Biochemist: The target is an HNH endonuclease signature motif containing protein, with this sequence: MSENRVTAQQKKAVTKRAQGCCEYCKSQASFAIQAFSIEHITPISRGGKTTLDNLALSCQGCNNHKYNKIEAKDLVSGNIVSLYHPRQQLWNEHFAWNDTFTLVIGLTPIGRATVEVLQLNREGIVNLRRVLYVMGEHPPAESTE

The starting minibinder is: MREGFRLLFSALREMFGEEAFSDDAAEEAMVDEVFDMASHGDGPSSEEDREELRRVYREYLRSL

In silico complex, binder last:
Amino acid sequence: MSENRVTAQQKKAVTKRAQGCCEYCKSQASFAIQAFSIEHITPISRGGKTTLDNLALSCQGCNNHKYNKIEAKDLVSGNIVSLYHPRQQLWNEHFAWNDTFTLVIGLTPIGRATVEVLQLNREGIVNLRRVLYVMGEHPPAESTE
Amino acid sequence: MREGFRLLFSALREMFGEEAFSDDAAEEAMVDEVFDMASHGDGPSSEEDREELRRVYREYLRSL
């Protein structure tokens, strides 16, 4: 039995739920050269299950930087905190865009730790956001709108 | 074709002017720029991915 394998139905559901955006950095799959992944928020190596409440759409960069991590030190508070959890937390509670919509700002210990560990402001992403903002393609539409 | 990449090339053309798109050396510079953005500045270069971007760039220029 392939309990650990993401099914085609799950991949479709996760991608639709995320509206084709990385659920960490909000990058849009339509502007990415590498395919986005369905990642386990709690990795299988740490007991995570292949269920919709533990799956997220992630760009390759966020997936690579997160790897199997679930927590990190917030450098401002000095505390070890969980990384942002797309199924249990709201993005806007932990992150905001800067005034020019090029940087993701961590608002909380979880947000700051996640920005740092996943490198949400990698130079290529910042440049992409800048260009797409000028063209009216960034930020992506909010899912609740 | 990858419509998102065409939009990025169009944006770069508007930002830097038509003269910046005038020759083969400009092609590699524009492809490099879009590749960096589309790879999110992360991960190793793939010649297949770069060739795809070159095809999209040339198609974009022909559509002008």
């Amino acid at each position: 039995m392939s309990e650990n394998r993401v099914t085609a139905q799950q991949k479709k559901a996760v991608t639709k739920r995320a509206q084709g955006c990385c659920e960490y950095c909000k990058s849009q799959a339509s502007f990415a050269i590498q395919a986005f992944s369905i990642e386990h928020i709690t990795p299988i190596s740490r007991g995570g299950k292949t269920t919709l409440d533990n799956l997220a759409l992630s760009c390759q960069g966020c997936n690579n930087h997160k790897y199997n991590k679930i927590e990190a030190k917030d450098l401002v508070s000095g505390n070890i905190v969980s990384l942002y959890h797309p199924r249990q937390q709201l993005w806007n509670e932990h992150f905001a865009w800067n005034d020019t919509f090029t940087l993701v700002i961590g608002l909380t210990p979880i947000g700051r730790a996640t920005v740092e560990v996943l490198q949400l402001n990698r130079e290529g992403i910042v440049n992409l956001r800048r260009v797409l903002y000028v063209m009216g393609e960034h930020p992506p539409a909010e899912s609740t709108e | 074709m990858r419509e998102g990449f065409r939009l990025l090339f169009s944006a770069l053309r508007e930002m830097f002017g038509e003269e910046a798109f005038s020759d083969d050396a400009a092609e590699e510079a524009m492809v490099d720029e879009v590749f960096d953005m589309a790879s999110h500045g992360d991960g190793p270069s793939s010649e297949e991915d770069r060739e795809e971007l070159r095809r999209v760039y040339r198609e974009y220029l022909r559509s002008l």

Structural biologist: All structures and binding effects here are computed predictions, not measurements.

Biochemist: Take L to V at binder position 8 with D to E at 49. Is that mutant predicted to bind more strongly than the start, or more weakly?

Structural biologist: More weakly, so the start remains the current lead. Binder L8 rests against target F31, L128 and L132, which the shorter valine hardly reaches. E49 keeps the contact with target I33, so lost hydrophobic packing is the likelier cause.

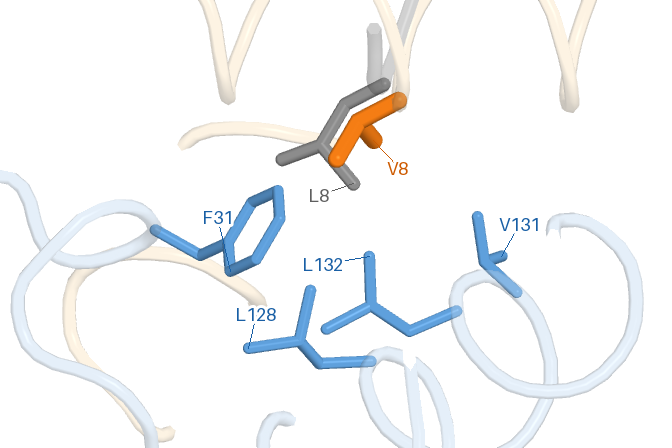
L to V at position 8, with the old side chain gray, the new one orange, and target F31, L128, V131 and L132 blue. Dashes in these pictures mark polar contacts in a single prediction; the text counts only contacts that most of the models share.

Biochemist: Should I expect D to F at position 42 and L to E at 53 to change binding?

Structural biologist: Yes, much for the worse, with no reliable pose predicted. Binder D42 had hydrogen-bonded to target H65, and L53 had touched target I33. A ring in a polar site and a charge beside a hydrophobic one could both hurt.

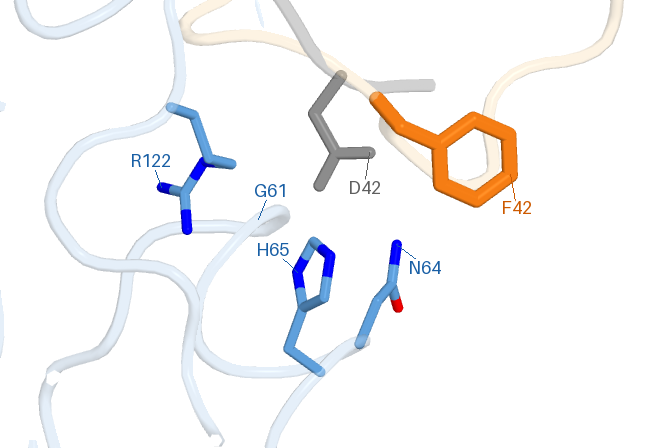
D to F at position 42, with target G61, N64, H65 and R122.

Biochemist: Do A to R at position 11 and M to Y at 37 improve predicted binding?

Structural biologist: No, they bring a large regression, and the binder's placement becomes uncertain. A11 lay against target M135, and M37 against target N127, L128 and V131. Bulkier residues may not fit along that helix.

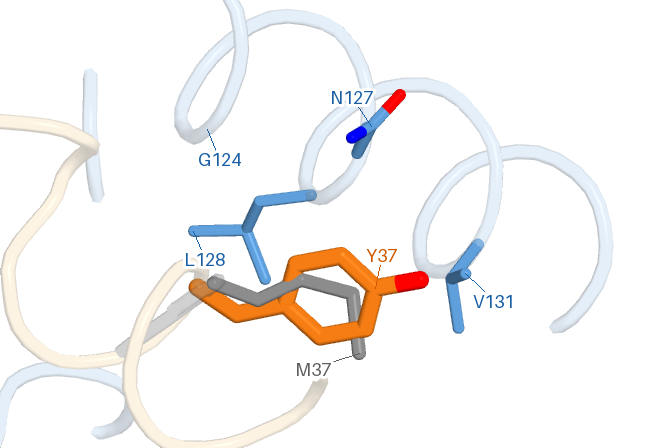
M to Y at position 37, with target G124, N127, L128 and V131.

Biochemist: With G to N at position 4 and A to G at 11, is the modelled binder poorer?

Structural biologist: No, better, and it becomes the current lead. Where glycine only grazed target S30 and F31, N4 packs against both and hydrogen-bonds to the S30 backbone. G11 loosens contact with target M135 but may let the helices approach, since binder M15 now reaches target R130 and V134. Either substitution could be responsible.

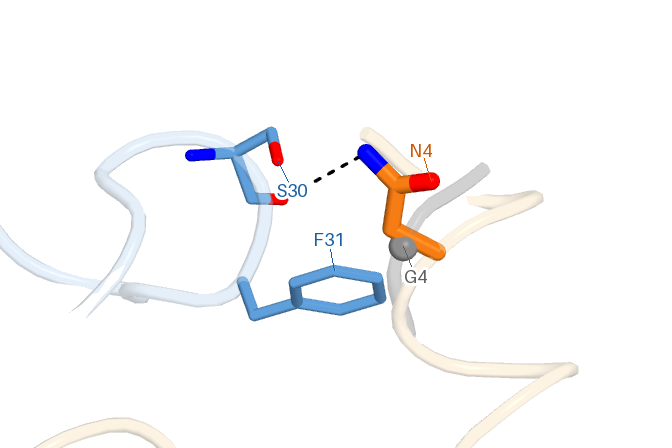
G to N at position 4, with target S30 and F31.

Biochemist: Next come F to L at position 5, H to G at 40, D to N at 42 and P to S at 44. Is predicted binding stronger?

Structural biologist: No, about equivalent, so the lead stays. L5 loses packing around target I33, and G40 gives up target F36, C59 and I125. New hydrogen bonds from N42 to target Q34 and N64 may compensate. Position 44 skims Q34 either way.

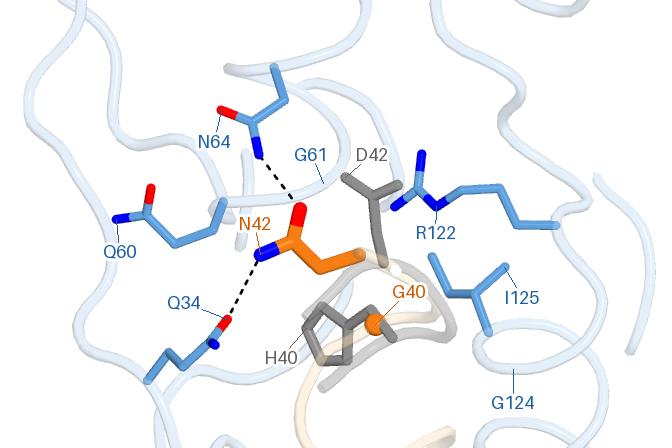
H to G at position 40 and D to N at 42, with target Q34, N64, R122 and I125.

Biochemist: Does D to N at position 42 with S to P at 45 outperform the current lead?

Structural biologist: No, it is predicted to underperform. Position 42 trades target G61, H65 and R122 for Q34 and Q60. Neither residue at 45 makes a lasting contact, though proline might constrain the binder's loop.

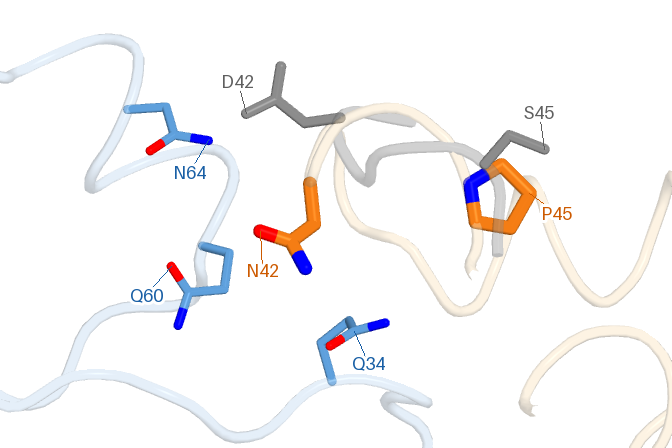
D to N at position 42 and S to P at 45, with the old binder overlaid on the new pose, beside target Q34, Q60 and N64.

Biochemist: Consider N to G at position 4, E to F at 33, H to N at 40 and D to N at 42. Stronger or weaker?

Structural biologist: Weaker, by prediction. G4 loses the hydrogen bond to target S30, and N40 loses target F36 and C59. Those losses may outweigh F33 settling against target N127 and N42 bonding to target Q34 and N64.

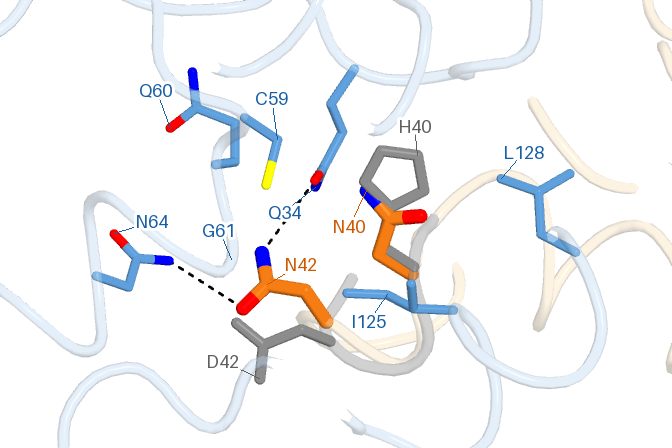
H to N at position 40 and D to N at 42, with target Q34, C59, N64 and I125.

Biochemist: Would G to I at position 11, A to I at 38, H to Y at 40 and G to H at 41 leave binding intact?

Structural biologist: No, computed binding falls sharply, and no dependable pose emerges. All four add bulk near the target, including where binder A38 shares a backbone hydrogen bond with target I33. Crowding is plausible, but I cannot single out one substitution.

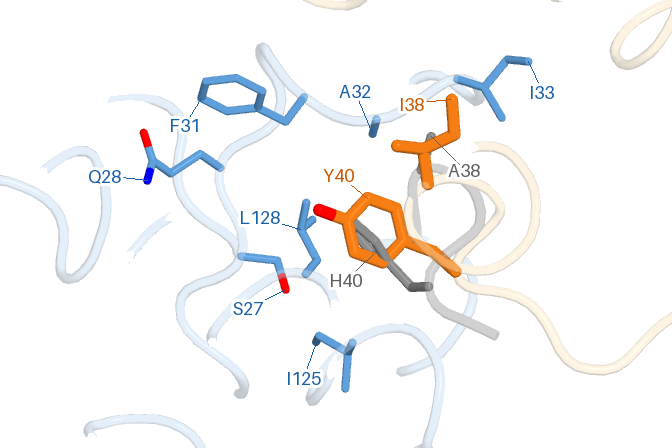
H to Y at position 40 and A to I at 38, with target S27, F31, I33 and I125.

Biochemist: Is G to Q at position 41 with D to H at 42 an improvement?

Structural biologist: No, a predicted regression. Q41 gains a hydrogen bond to target Q34, but H42 exchanges target G61, H65 and R122 for N64, and binder H40 loses target F36. The loop seems to sit less well.

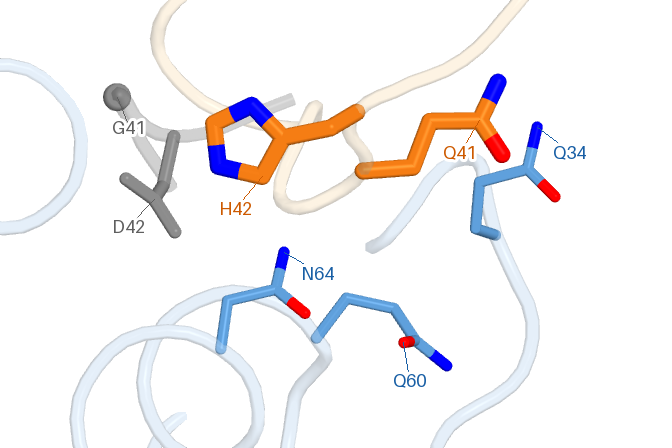
D to H at position 42 and G to Q at 41, with the old binder overlaid on the new pose, beside target Q34, Q60 and N64.

Biochemist: Do M to R at position 1, L to A at 12, M to V at 15 and H to N at 40 make a poorer binder?

Structural biologist: No, a better one in the model, and this becomes the current lead. Position 1 moves from target S30 to I33, hydrogen-bonding to its backbone. N40 gives up target F36 but bonds to S27, keeping C59, I125 and R122. A12 and V15 preserve their predecessors' contacts, so the new hydrogen bonds may explain the gain.

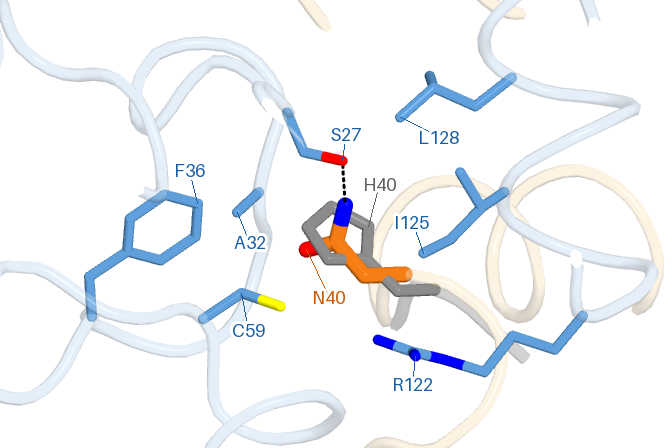
H to N at position 40, with target S27, F36, C59, R122 and I125.

Biochemist: Is binding stronger with F to M at position 5, S to F at 10, V to D at 15 and D to L at 49?

Structural biologist: No, it is predicted to be far weaker. M5 and L49 still touch target I33, and F10 leans on target M135. However, D15 loses valine's packing against target R130, V131 and V134, perhaps because a carboxylate suits that largely nonpolar surface poorly. Binder R1 also loses its bond to I33.

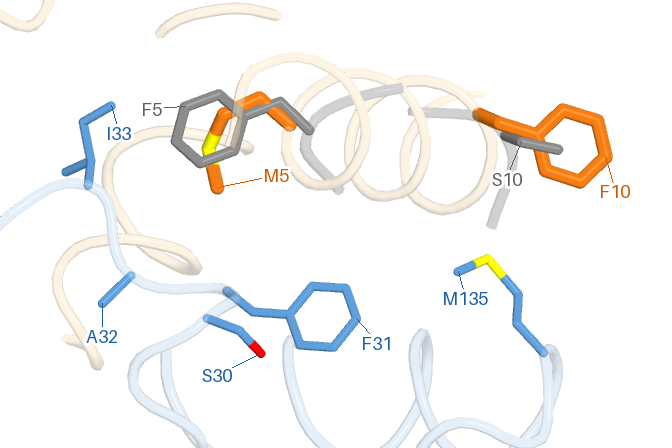
F to M at position 5 and S to F at 10, with target F31, I33 and M135.

Biochemist: Does G to I at position 11 with G to S at 43 outperform the current lead?

Structural biologist: No, it underperforms badly in the prediction. I11 presses against target V131 and M135, while binder L7, L8 and E14 lose target E137, L132 and V134, respectively. Isoleucine may wedge the helices apart. S43 loses a faint contact with target Q34.

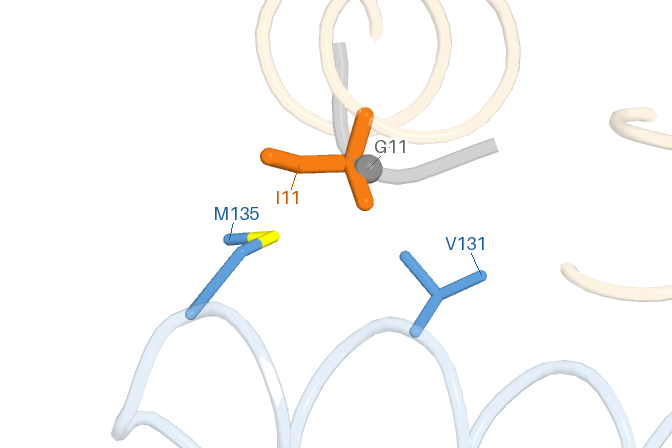
G to I at position 11, with target V131 and M135.

Biochemist: Which describes the mutant with L to A at position 8 and D to Y at 49, stronger or weaker?

Structural biologist: Far weaker, as modelled, with no trustworthy pose. Alanine probably cannot cover target F31 and L132 as L8 did, echoing the valine mutant. Tyrosine could also crowd target I33, which binder D49 touched.

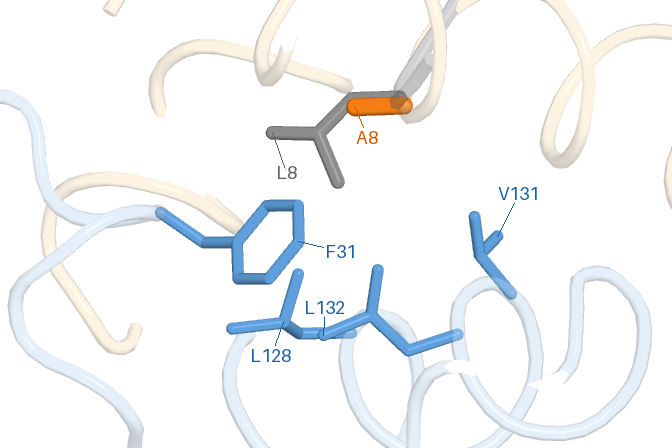
L to A at position 8, with target F31, L128, V131 and L132.

Biochemist: Should N to I at position 4, G to V at 11, M to L at 37 and S to Q at 39 change binding?

Structural biologist: Expect it to become much worse; the pose is unresolved. Isoleucine cannot reproduce N4's hydrogen bond to target S30, and valine adds bulk beside target M135. M37's packing around target L128 and S39's bond to target Q34 may suffer too.

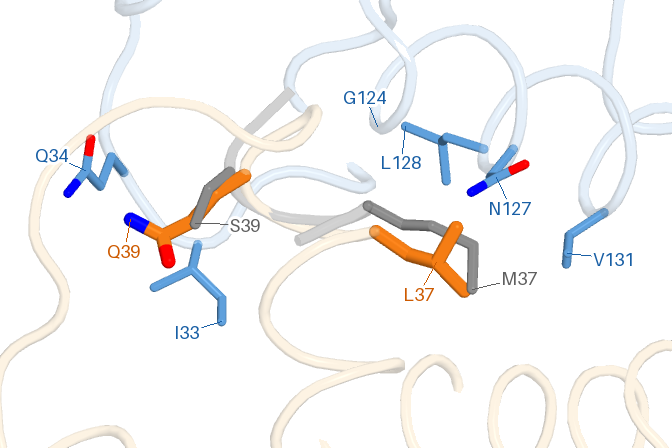
M to L at position 37 and S to Q at 39, with target Q34, N127, L128 and V131.

Biochemist: Do F to Y at position 16 and D to N at 42 improve binding?

Structural biologist: Yes, a predicted improvement, giving a new current lead. Y16 brushes target N127, where phenylalanine had no stable contact. N42 leaves target H65 and R122 to hydrogen-bond with Q34 and N64, its amide being both donor and acceptor. Binder F35 also gains target I33. Earlier N42 mutants tied or lost, so any benefit seems to depend on context.

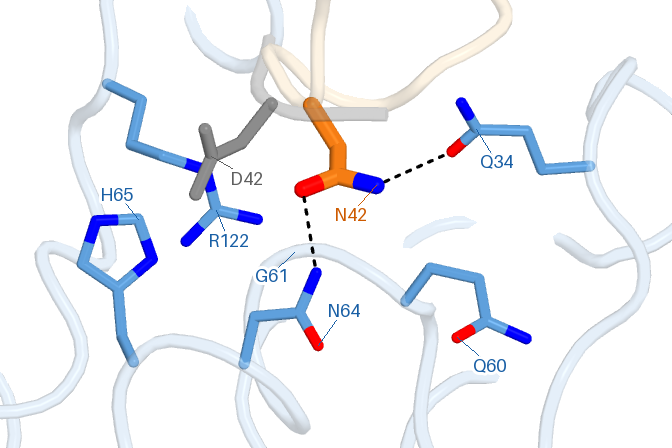
D to N at position 42, with target Q34, Q60, G61, N64, H65 and R122.

Biochemist: Is the mutant with G to Y at position 11 and N to R at 40 a poorer binder?

Structural biologist: Yes, far poorer by prediction. R40 loses asparagine's contacts with target S27, C59, R122 and I125. Y11 packs against the target helix and bonds to its E137, but apparently displaces binder L7 and L8, which lose contacts there.

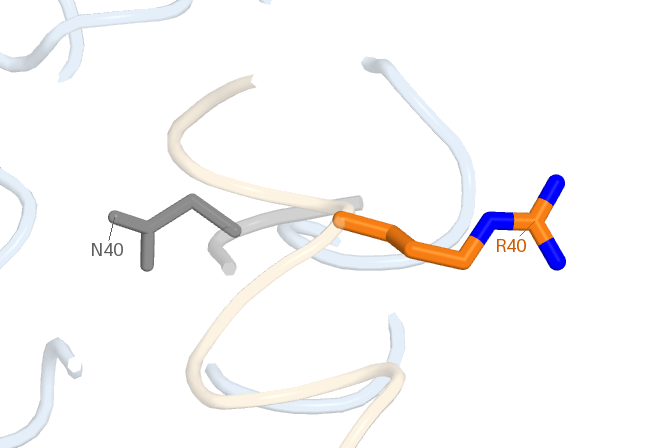
N to R at position 40, with the old binder overlaid on the new pose and no target residue near enough to draw.

Biochemist: Do F to M at position 5 and G to L at 11 give a stronger binder?

Structural biologist: No, predicted binding is much weaker. M5 and binder R1 both lose target I33. L11 meets target V131 and M135 while binder L7 loses target E137, again suggesting too little room at position 11.

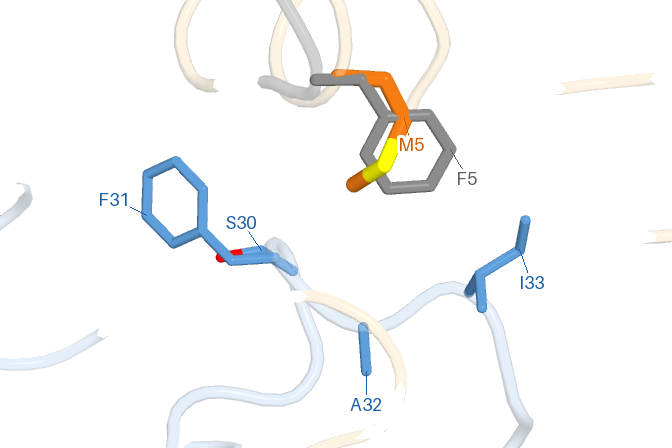
F to M at position 5, with target S30, F31, A32 and I33.

Biochemist: Does R to M at position 1 with N to Q at 42 outperform the current lead?

Structural biologist: No, it is predicted to fall far short. M1 loses arginine's hydrogen bond and packing with target I33. Q42 still bonds to target Q34 and N64, though its extra length may shift the loop, and binder D36 loses packing with target G124. The contacts only partly explain so large a drop.

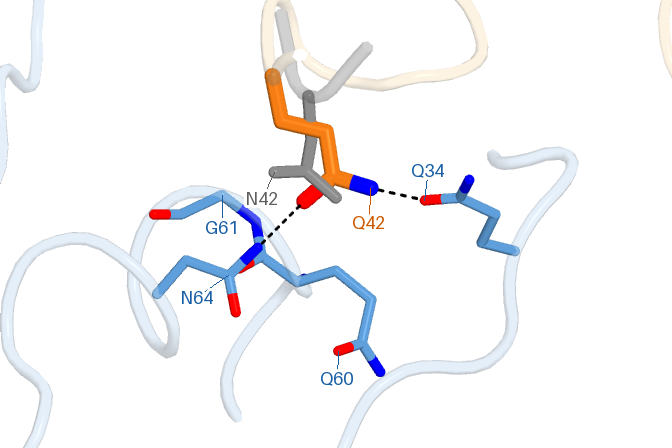
N to Q at position 42, with target Q34, Q60, G61 and N64.

Biochemist: Which design is best overall?

Structural biologist: The lead carrying R1, N4, G11, A12, V15, Y16, N40 and N42. It is predicted to bind far better than the start, with a confidently modelled interface. Its sequence is: RRENFRLLFSGAREVYGEEAFSDDAAEEAMVDEVFDMASNGNGPSSEEDREELRRVYREYLRSL

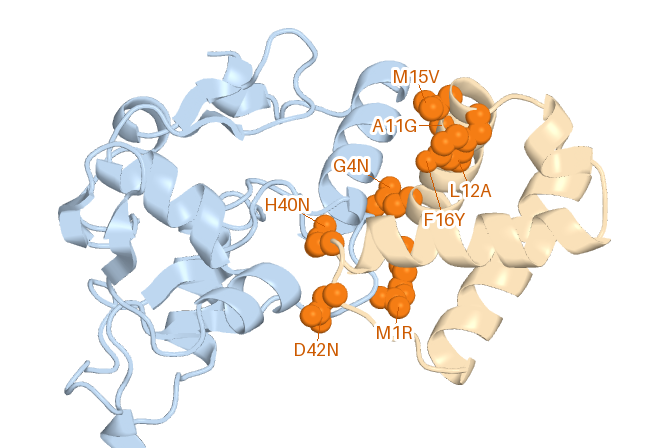
The final complex, with the target pale blue, the binder pale orange, and side chains that differ from the start as orange spheres.

Biochemist: What does this target want from a binder?

Structural biologist: The predictions favor a hydrophobic center edged with hydrogen bonds, although substitutions always came in groups, so individual roles are inferred. Binder F5, L7 and L8 cover target F31 to I33, L132 and M135, while binder V15 and M37 line the target helix around V131. Small A38 pairs with the backbone of target I33. Around these, the favored design has polar side chains: R1 and N4 for the target backbone at I33 and S30, N40 for target S27, and N42 for target Q34 and N64. The last two appear helpful only in some combinations.

The predictions disfavor shortening binder L8, putting a negative charge at 15 or 53, and placing large side chains at 38 or 40 to 42. Above all, they favor keeping position 11 tiny, since bulk there can add contacts of its own while costing its neighbors theirs.